Tuning a minibinder against D-galactonate dehydratase

The surface this binder covers on bacterial D-galactonate dehydratase runs across several beta strands and their loops, then onto neighboring helices. It mixes aromatic and aliphatic side chains with charged ones, several of them arginines. The binder is a mostly helical protein of 86 residues.

The target sequence: MKITKLTTYRLAPRWMFLKVDTDEGISGWGEPVIEGRARSVEAAVHELSEYLIGQDPARINDIWQTLYRGGFYRGGPILMSAISGIDQALWDIKARRSACRSISCLAV

The starting binder: SKFKRAARKAARLAKKLNIPLYEDFEKMAKIDESDEDKLLEAAYMAKFIKRNGKKRMSMFSKKQKKLMKAIFELEPIALEYLKKLN

Predicted complex (target, then binder):
């Protein structure tokens, strides 16, 4: 399984969410938001996405470490919000890969 | 189909607001109703938006609330089609 695309959706100044698509038809969802800074967090997500495309989404800890330590100034509310939203989406993919793919499992 | 019409409605509403979700809803409008995996993904997306969006309804404009209600209807409609496949 490989990450194929990241898409951000800004619906309100304080609400944005992220879809992480894979090559196996499963997506994961996250909320990489910080109050009043959604456009900055969105830009950070897309800059980080250049590394993520082609990666195995199961490598959650390795991806987190790479995003935190690689290329950027470490820390700060914008970068950490972007990383948090990506991390949430990767955990979502992991949970969905482990779950039953039937109608009854949508209740999870 | 009922699902395709609901997806087109959500796409039109999202497009009027310049929200990139319209592309996802346009893709949903093209889903073959026998494709269980794509219907499950569509239902999951609608469920995620409903769960997280219901808490934020008070911050939306009248036009945004209309879009959110259209999105909320997508999950139950997708579930109707999924029930027929099981």
């Amino acid at each position: 399984m490989k990450i194929t695309k990241l898409t951000t959706y800004r619906l309100a100044p304080r609400w944005m969410f992220l879809k992480v698509d894979t090559d196996e038809g499963i997506s994961g969802w996250g909320e990489p938001v910080i109050e009043g800074r959604a456009r900055s967090v969105e830009a950070a997500v897309h800059e980080l996405s250049e590394y993520l495309i082609g990666q195995d989404p199961a490598r959650i800890n390795d991806i987190w470490q790479t995003l935190y330590r690689g290329g950027f100034y470490r820390g700060g509310p914008i970068l950490m919000s972007a990383i948090s939203g990506i991390d949430q989406a990767l955990w979502d993919i992991k949970a969905r890969r482990s779950a039953c793919r039937s109608i009854s499992c949508l209740a999870v | 189909s009922k699902f395709k019409r609901a997806a087109r409605k959500a796409a039109r509403l999202a497009k009027k607001l310049n929200i990139p979700l319209y592309e996802d809803f346009e893709k949903m409008a093209k889903i073959d109703e026998s494709d269980e995996d794509k219907l499950l993904e569509a239902a999951y997306m609608a469920k995620f938006i409903k769960r997280n969006g219901k808490k934020r309804m008070s911050m939306f404009s009248k036009k945004q609330k209309k879009l959110m209600k259209a999105i909320f209807e997508l999950e139950p409609i997708a579930l109707e089609y999924l029930k027929k496949l099981n």

Nothing here has been tested in a lab; all structures and effects on binding are a model's predictions. In each round, a script makes one change to the current lead, the best design so far.

Round 1 changes M to K at position 45, in the binder's third helix, where methionine rests against the target's W29. Following this change, the target is predicted to be bound far worse than by the current lead. No reliable bound arrangement emerges, plausibly because a charge is costly to bury at this nonpolar contact. Methionine stays.

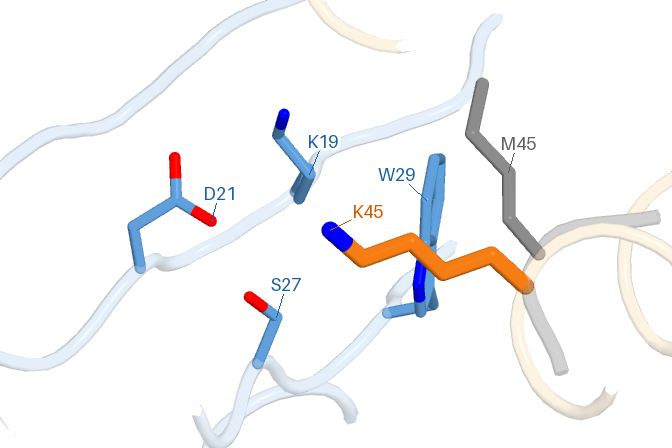
M to K at position 45, with the old side chain in gray, the new one in orange and target residues K19, D21, S27 and W29 in blue. The close-ups each come from a single predicted structure, whose polar contacts are dashed; a bond that most other predictions lack is treated as absent in the text.

Round 2 changes I to H at position 49, one turn along, where isoleucine meets the target's F17. This variant is expected to show far weaker binding than the current lead, and is dropped. The model cannot place it with confidence. A polar ring is probably a poor substitute for a branched hydrocarbon beside phenylalanine.

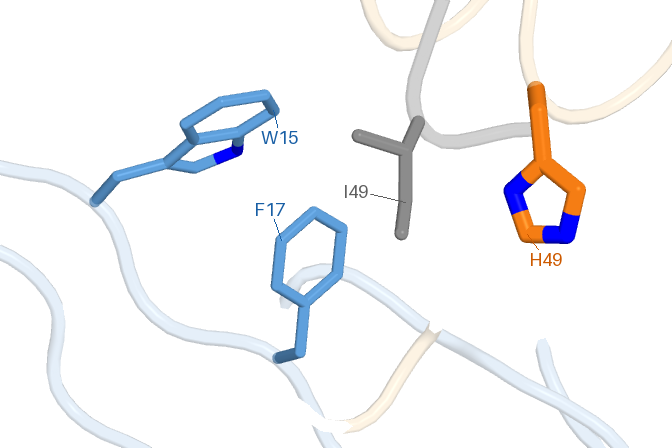
I to H at position 49, with target residues W15 and F17.

Round 3 changes E to Y at position 75, in the fourth helix, where glutamate has no lasting contact with the target. Predicted affinity improves, and the variant becomes the current lead. The tyrosine hydrogen bonds to the backbone of target L106, while binder M59 picks up target A12. Tyrosine's reach and its ability to donate a hydrogen bond, which charged glutamate lacks, may explain the gain.

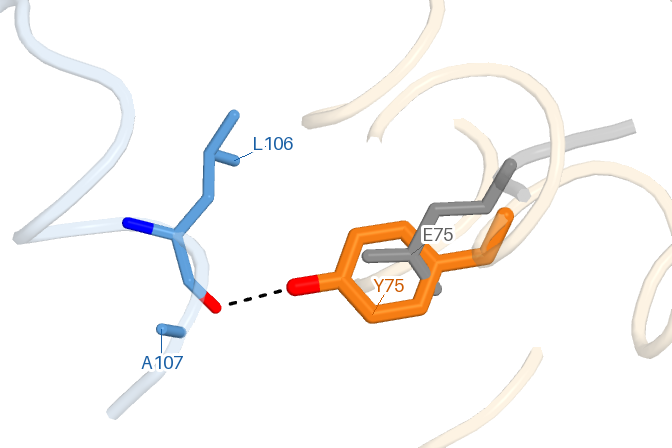
E to Y at position 75, with target residues L106 and A107.

Round 4 changes A to L at position 46, a third-helix site with no consistent target contact. The binding forecast goes up, and the change is carried forward. Leucine does not engage the target either, though binder E41 now touches target G25. The contacts explain little here; the larger side chain may help steady the binder's own fold.

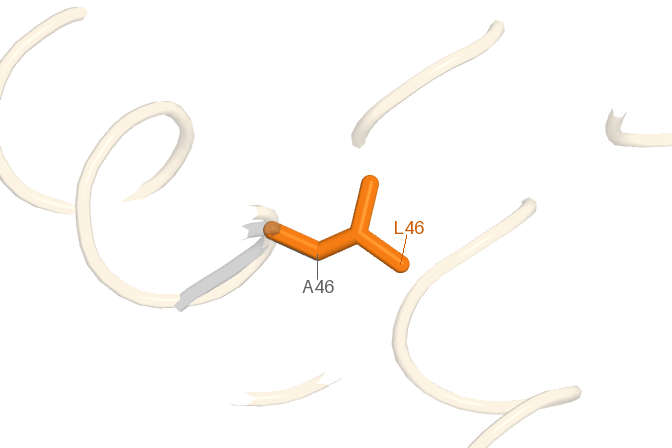
A to L at position 46, with no target residue close enough to draw.

Round 5 changes L to E at position 40, where the third-helix leucine lies against the target's R101, S102 and L106. The variant is modelled as a worse binder than the current lead and is set aside. Glutamate only grazes target R96. Binder A43 and Y44 lose target L106 and binder E41 loses target I26, although Y44 gains target W29 and D92. Despite the nearby arginines, this spot seems to prefer nonpolar packing to a negative charge.

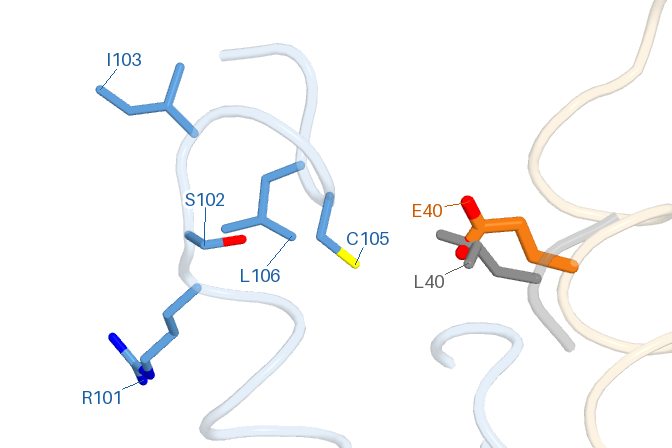
L to E at position 40, with target residues R101, S102, I103, C105 and L106.

Round 6 changes L to N at position 13, in the first helix, where leucine has no regular partner on the target. With this change, recognition of the target is predicted to stay about the same, so the current lead stands. Asparagine finds no partner either, which probably accounts for the tolerance, even as contacts shift elsewhere.

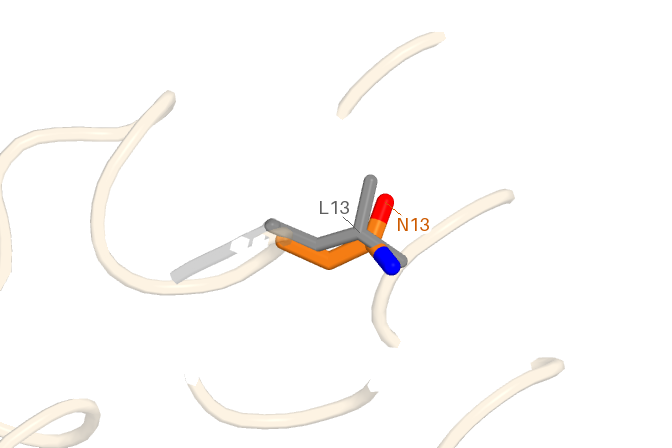
L to N at position 13, with no target residue near enough to show.

Round 7 changes A to S at position 43, a third-helix residue touching the target's L106. The target is expected to be bound about as well as by the current lead, and alanine stays. Serine keeps the same contact, presumably because it is small enough to fit the same space.

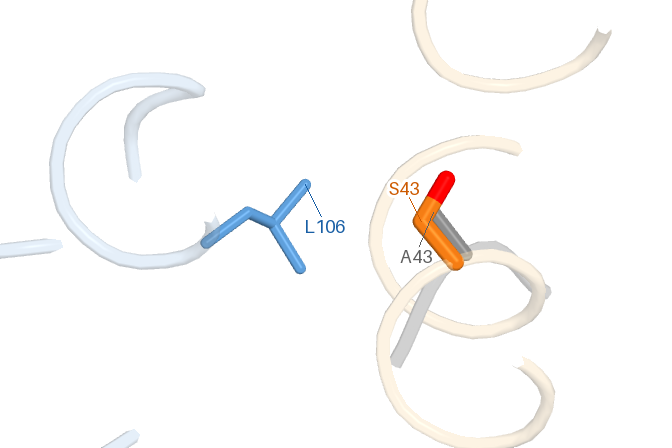
A to S at position 43, with target residue L106.

Round 8 changes I to K at position 19, in the binder's second helix, where isoleucine leans on the target's L11. The variant is predicted to show stronger binding than the current lead and takes its place. Lysine makes no persistent target contact, and binder L21 loses target F17, but binder N18 gains a hydrogen bond to the backbone of target R10. This edge of the binder may be settling differently, with lysine comfortable in water.

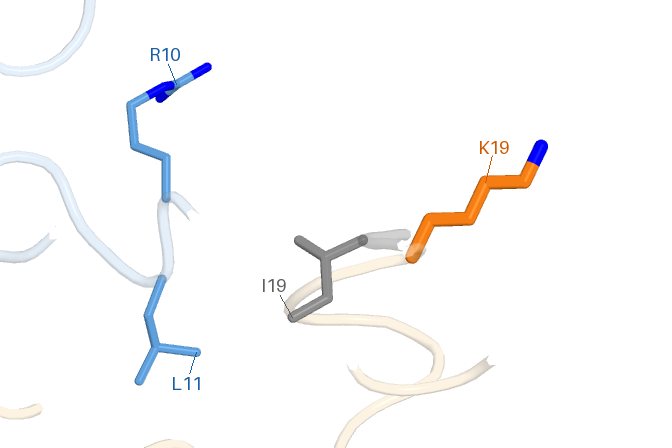
I to K at position 19, with target residues R10 and L11.

Round 9 changes M to F at position 59, a loop residue lying against the target's R14. Computed affinity holds roughly steady, and the change is not kept. Phenylalanine meets the same arginine, while binder Q64 moves its hydrogen bond from the backbone of target L11 to that of A12. Either side chain appears to offer enough nonpolar surface.

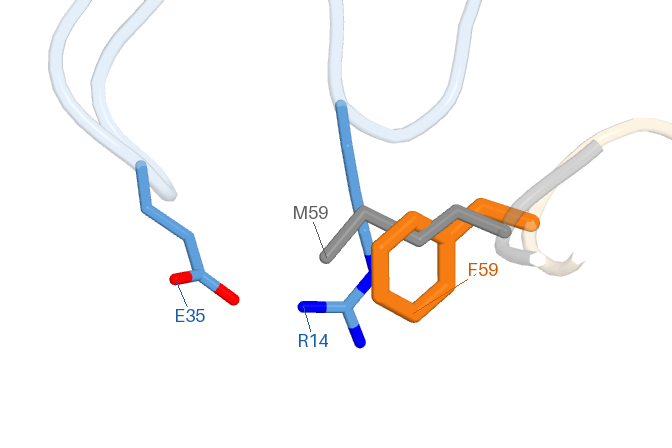
M to F at position 59, with target residues R14 and E35.

Round 10 changes N to S at position 52, where the third-helix asparagine touches the target's E31. The binding forecast is essentially flat, so asparagine remains. Serine hydrogen bonds to target W15 and E31, and some packing is added elsewhere, but binder L40 loses target L106. New hydrogen bonds may bring little when they replace bonds to water.

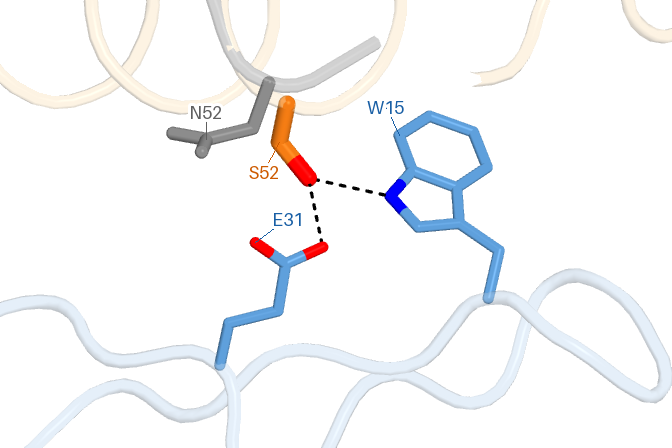
N to S at position 52, with target residues W15 and E31.

Round 11 changes E to K at position 36, early in the third helix, where glutamate just brushes the target's R101. The variant is modelled as about as good a binder as the current lead, which stays. Lysine has no stable target contact, while binder Y44 gains a hydrogen bond to the backbone of target C100. The site is probably too peripheral for its charge to matter much.

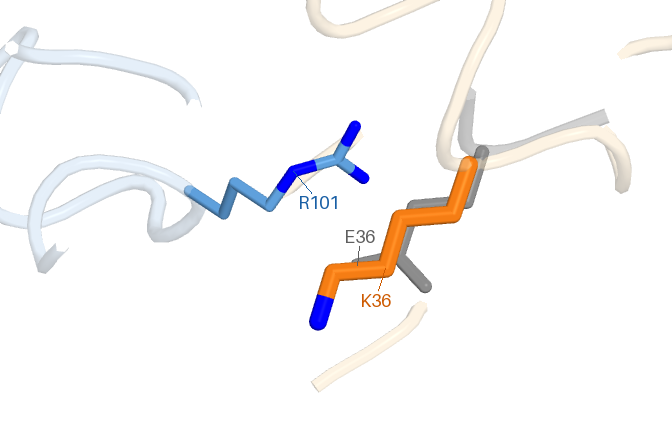
E to K at position 36, with target residue R101.

Round 12 changes L to Y at position 82, where the fourth-helix leucine contacts the target's I103. With tyrosine there, recognition is expected to continue much as before, and leucine is retained. Tyrosine spreads across target R101, I103 and L106 and hydrogen bonds to the R101 backbone, while binder E36 forms a salt bridge to that arginine. The contacts do not explain why this brings no gain.

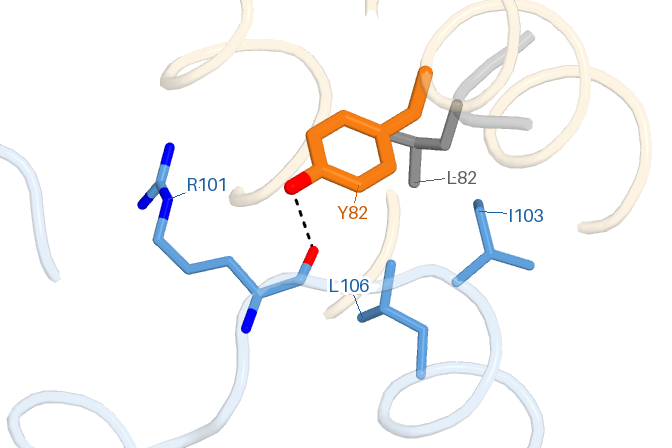
L to Y at position 82, with target residues R101, I103 and L106.

Round 13 changes G to N at position 53, a third-helix glycine in glancing contact with the target's W15. After this change, the target is predicted to be bound far worse than by the current lead, so glycine stays. Asparagine presses against W15 and hydrogen bonds to it, and binder N18 and L21 reach target L11, but binder N52 loses target E31. There may be too little room to add this side chain without strain.

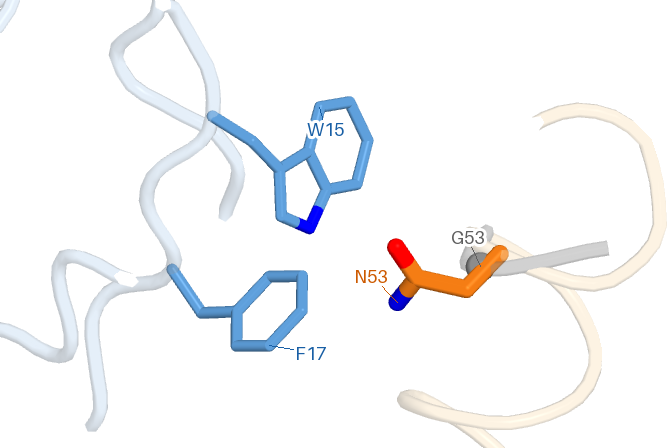
G to N at position 53, with target residues W15 and F17.

Round 14 changes E to M at position 41. This third-helix glutamate forms salt bridges with target R96 and R101, hydrogen bonds to the backbone of target S27 and touches target I26. The variant is expected to show weaker binding than the current lead and is discarded. Methionine only skims target G25, I26, S27 and R96. Losing the carboxylate's polar interactions is the likely cost, which a new hydrogen bond from binder Y44 to the target's C100 backbone apparently cannot repay.

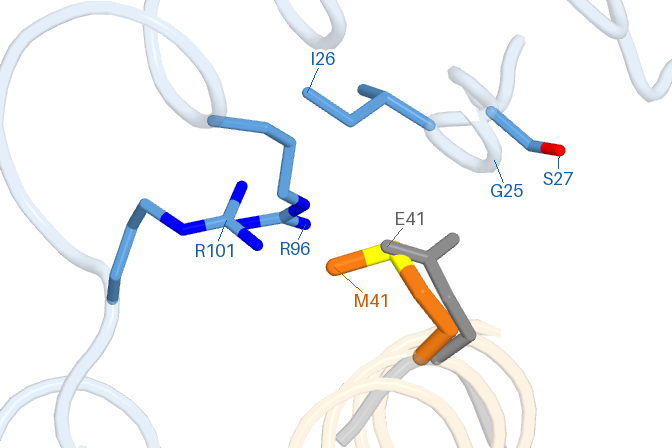
E to M at position 41, with target residues G25, I26, S27, R96 and R101.

Round 15 changes L to F at position 21, where the second-helix leucine sits against the target's Y9. Predicted affinity declines, and leucine stays. Phenylalanine reaches both Y9 and F17 on the target, yet binder N52 loses target E31. The bulkier ring perhaps nudges the binder out of its best fit.

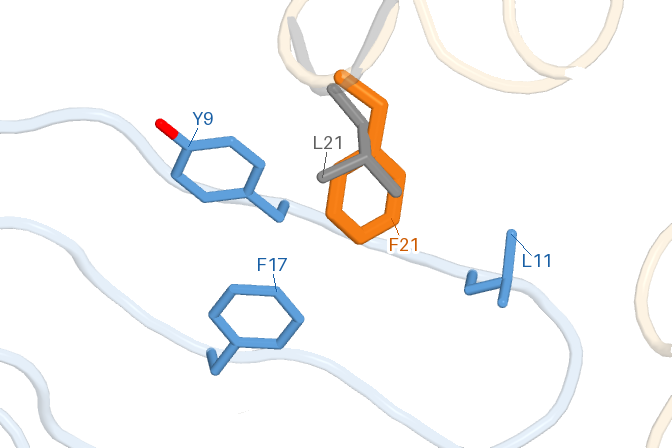
L to F at position 21, with target residues Y9, L11 and F17.

Round 16 changes E to L at position 41, again replacing the glutamate that engages target I26, S27, R96 and R101. The binding forecast drops sharply, and glutamate is kept. The model finds no convincing way to seat this variant. Like methionine, leucine cannot supply the salt bridges or hydrogen bond, and its branched shape may be harder to accommodate.

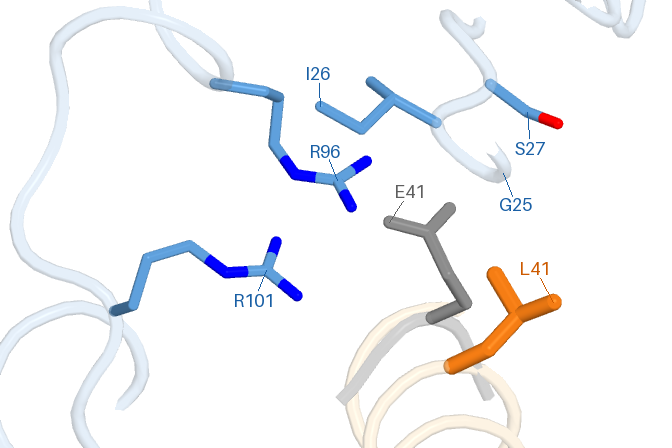
E to L at position 41, with the variant laid onto the earlier design's pose beside target residues G25, I26, S27, R96 and R101.

Round 17 changes R to M at position 56, a loop arginine that lies along target W15 and forms a salt bridge with target E31. The variant is predicted to be about as good a binder as the current lead, and is not adopted. Methionine keeps the W15 contact, and binder N18 and L21 gain target L11. The lost salt bridge is either worth little or offset by that packing, it seems.

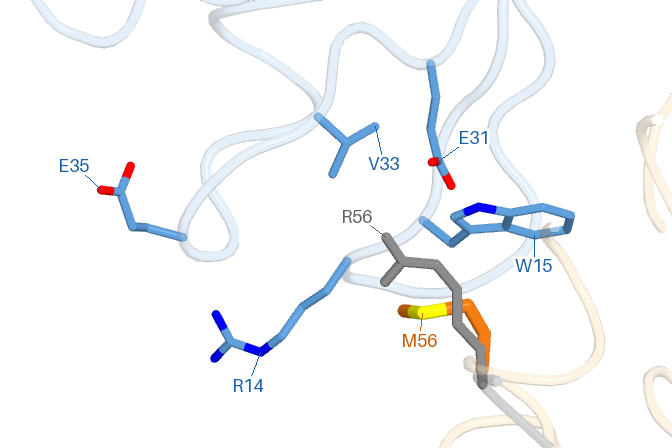
R to M at position 56, with target residues R14, W15, E31, V33 and E35.

Round 18 changes I to G at position 49, removing the side chain that meets the target's F17. Should this change be made, recognition is predicted to deteriorate greatly, so isoleucine stays. No trustworthy complex emerges. Glycine likely leaves a gap and loosens the helix; together with the histidine result, this points to a need for nonpolar bulk here.

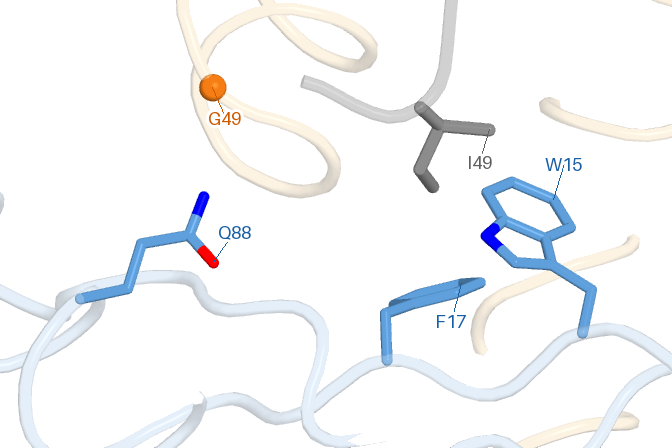
I to G at position 49, with the variant laid onto the earlier design's pose beside target residues W15, F17 and Q88.

The best design overall is the one from round 8, carrying E to Y at position 75, A to L at position 46 and I to K at position 19. It is predicted to bind far better than the starting design, and its interface is modelled with confidence.

The final binder: SKFKRAARKAARLAKKLNKPLYEDFEKMAKIDESDEDKLLEAAYMLKFIKRNGKKRMSMFSKKQKKLMKAIFELYPIALEYLKKLN

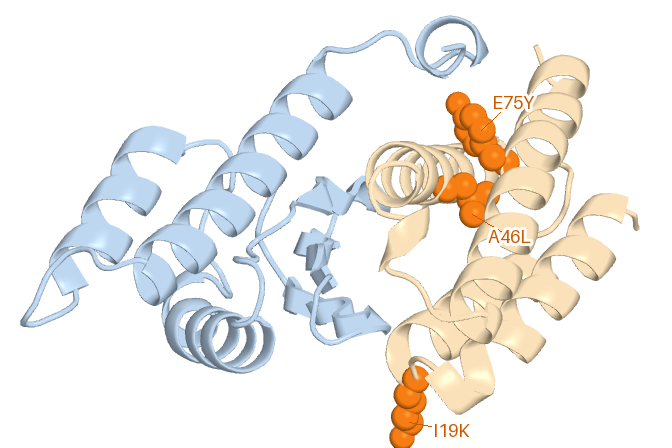
The whole final complex, with the target in pale blue, the binder in pale orange and the side chains that differ from the start as orange spheres.

For this target, the predictions favor a binder whose third helix combines nonpolar packing with a well-placed negative charge. Binder L40, M45 and I49 cover target L106, W29 and F17, respectively, while binder E41 pairs with target R96 and R101 and the S27 backbone. Binder D24, Y44, F48, F60 and L79 also sit in the interface, though no round tests them. Around this center, the predictions favor a tyrosine at binder position 75 that reaches the target backbone, plus leucine at 46 and lysine at 19, both of which seem to act indirectly.

They argue against a charge at binder position 40 or 45, a polar or missing side chain at 49, a nonpolar one at 41, and added bulk at 21 or 53. Binder positions 13, 36, 43, 52, 56, 59 and 82 each tolerate the one substitution tried. Extra contacts alone are a poor guide: the favored designs keep the central packing and the salt bridges of binder E41 intact.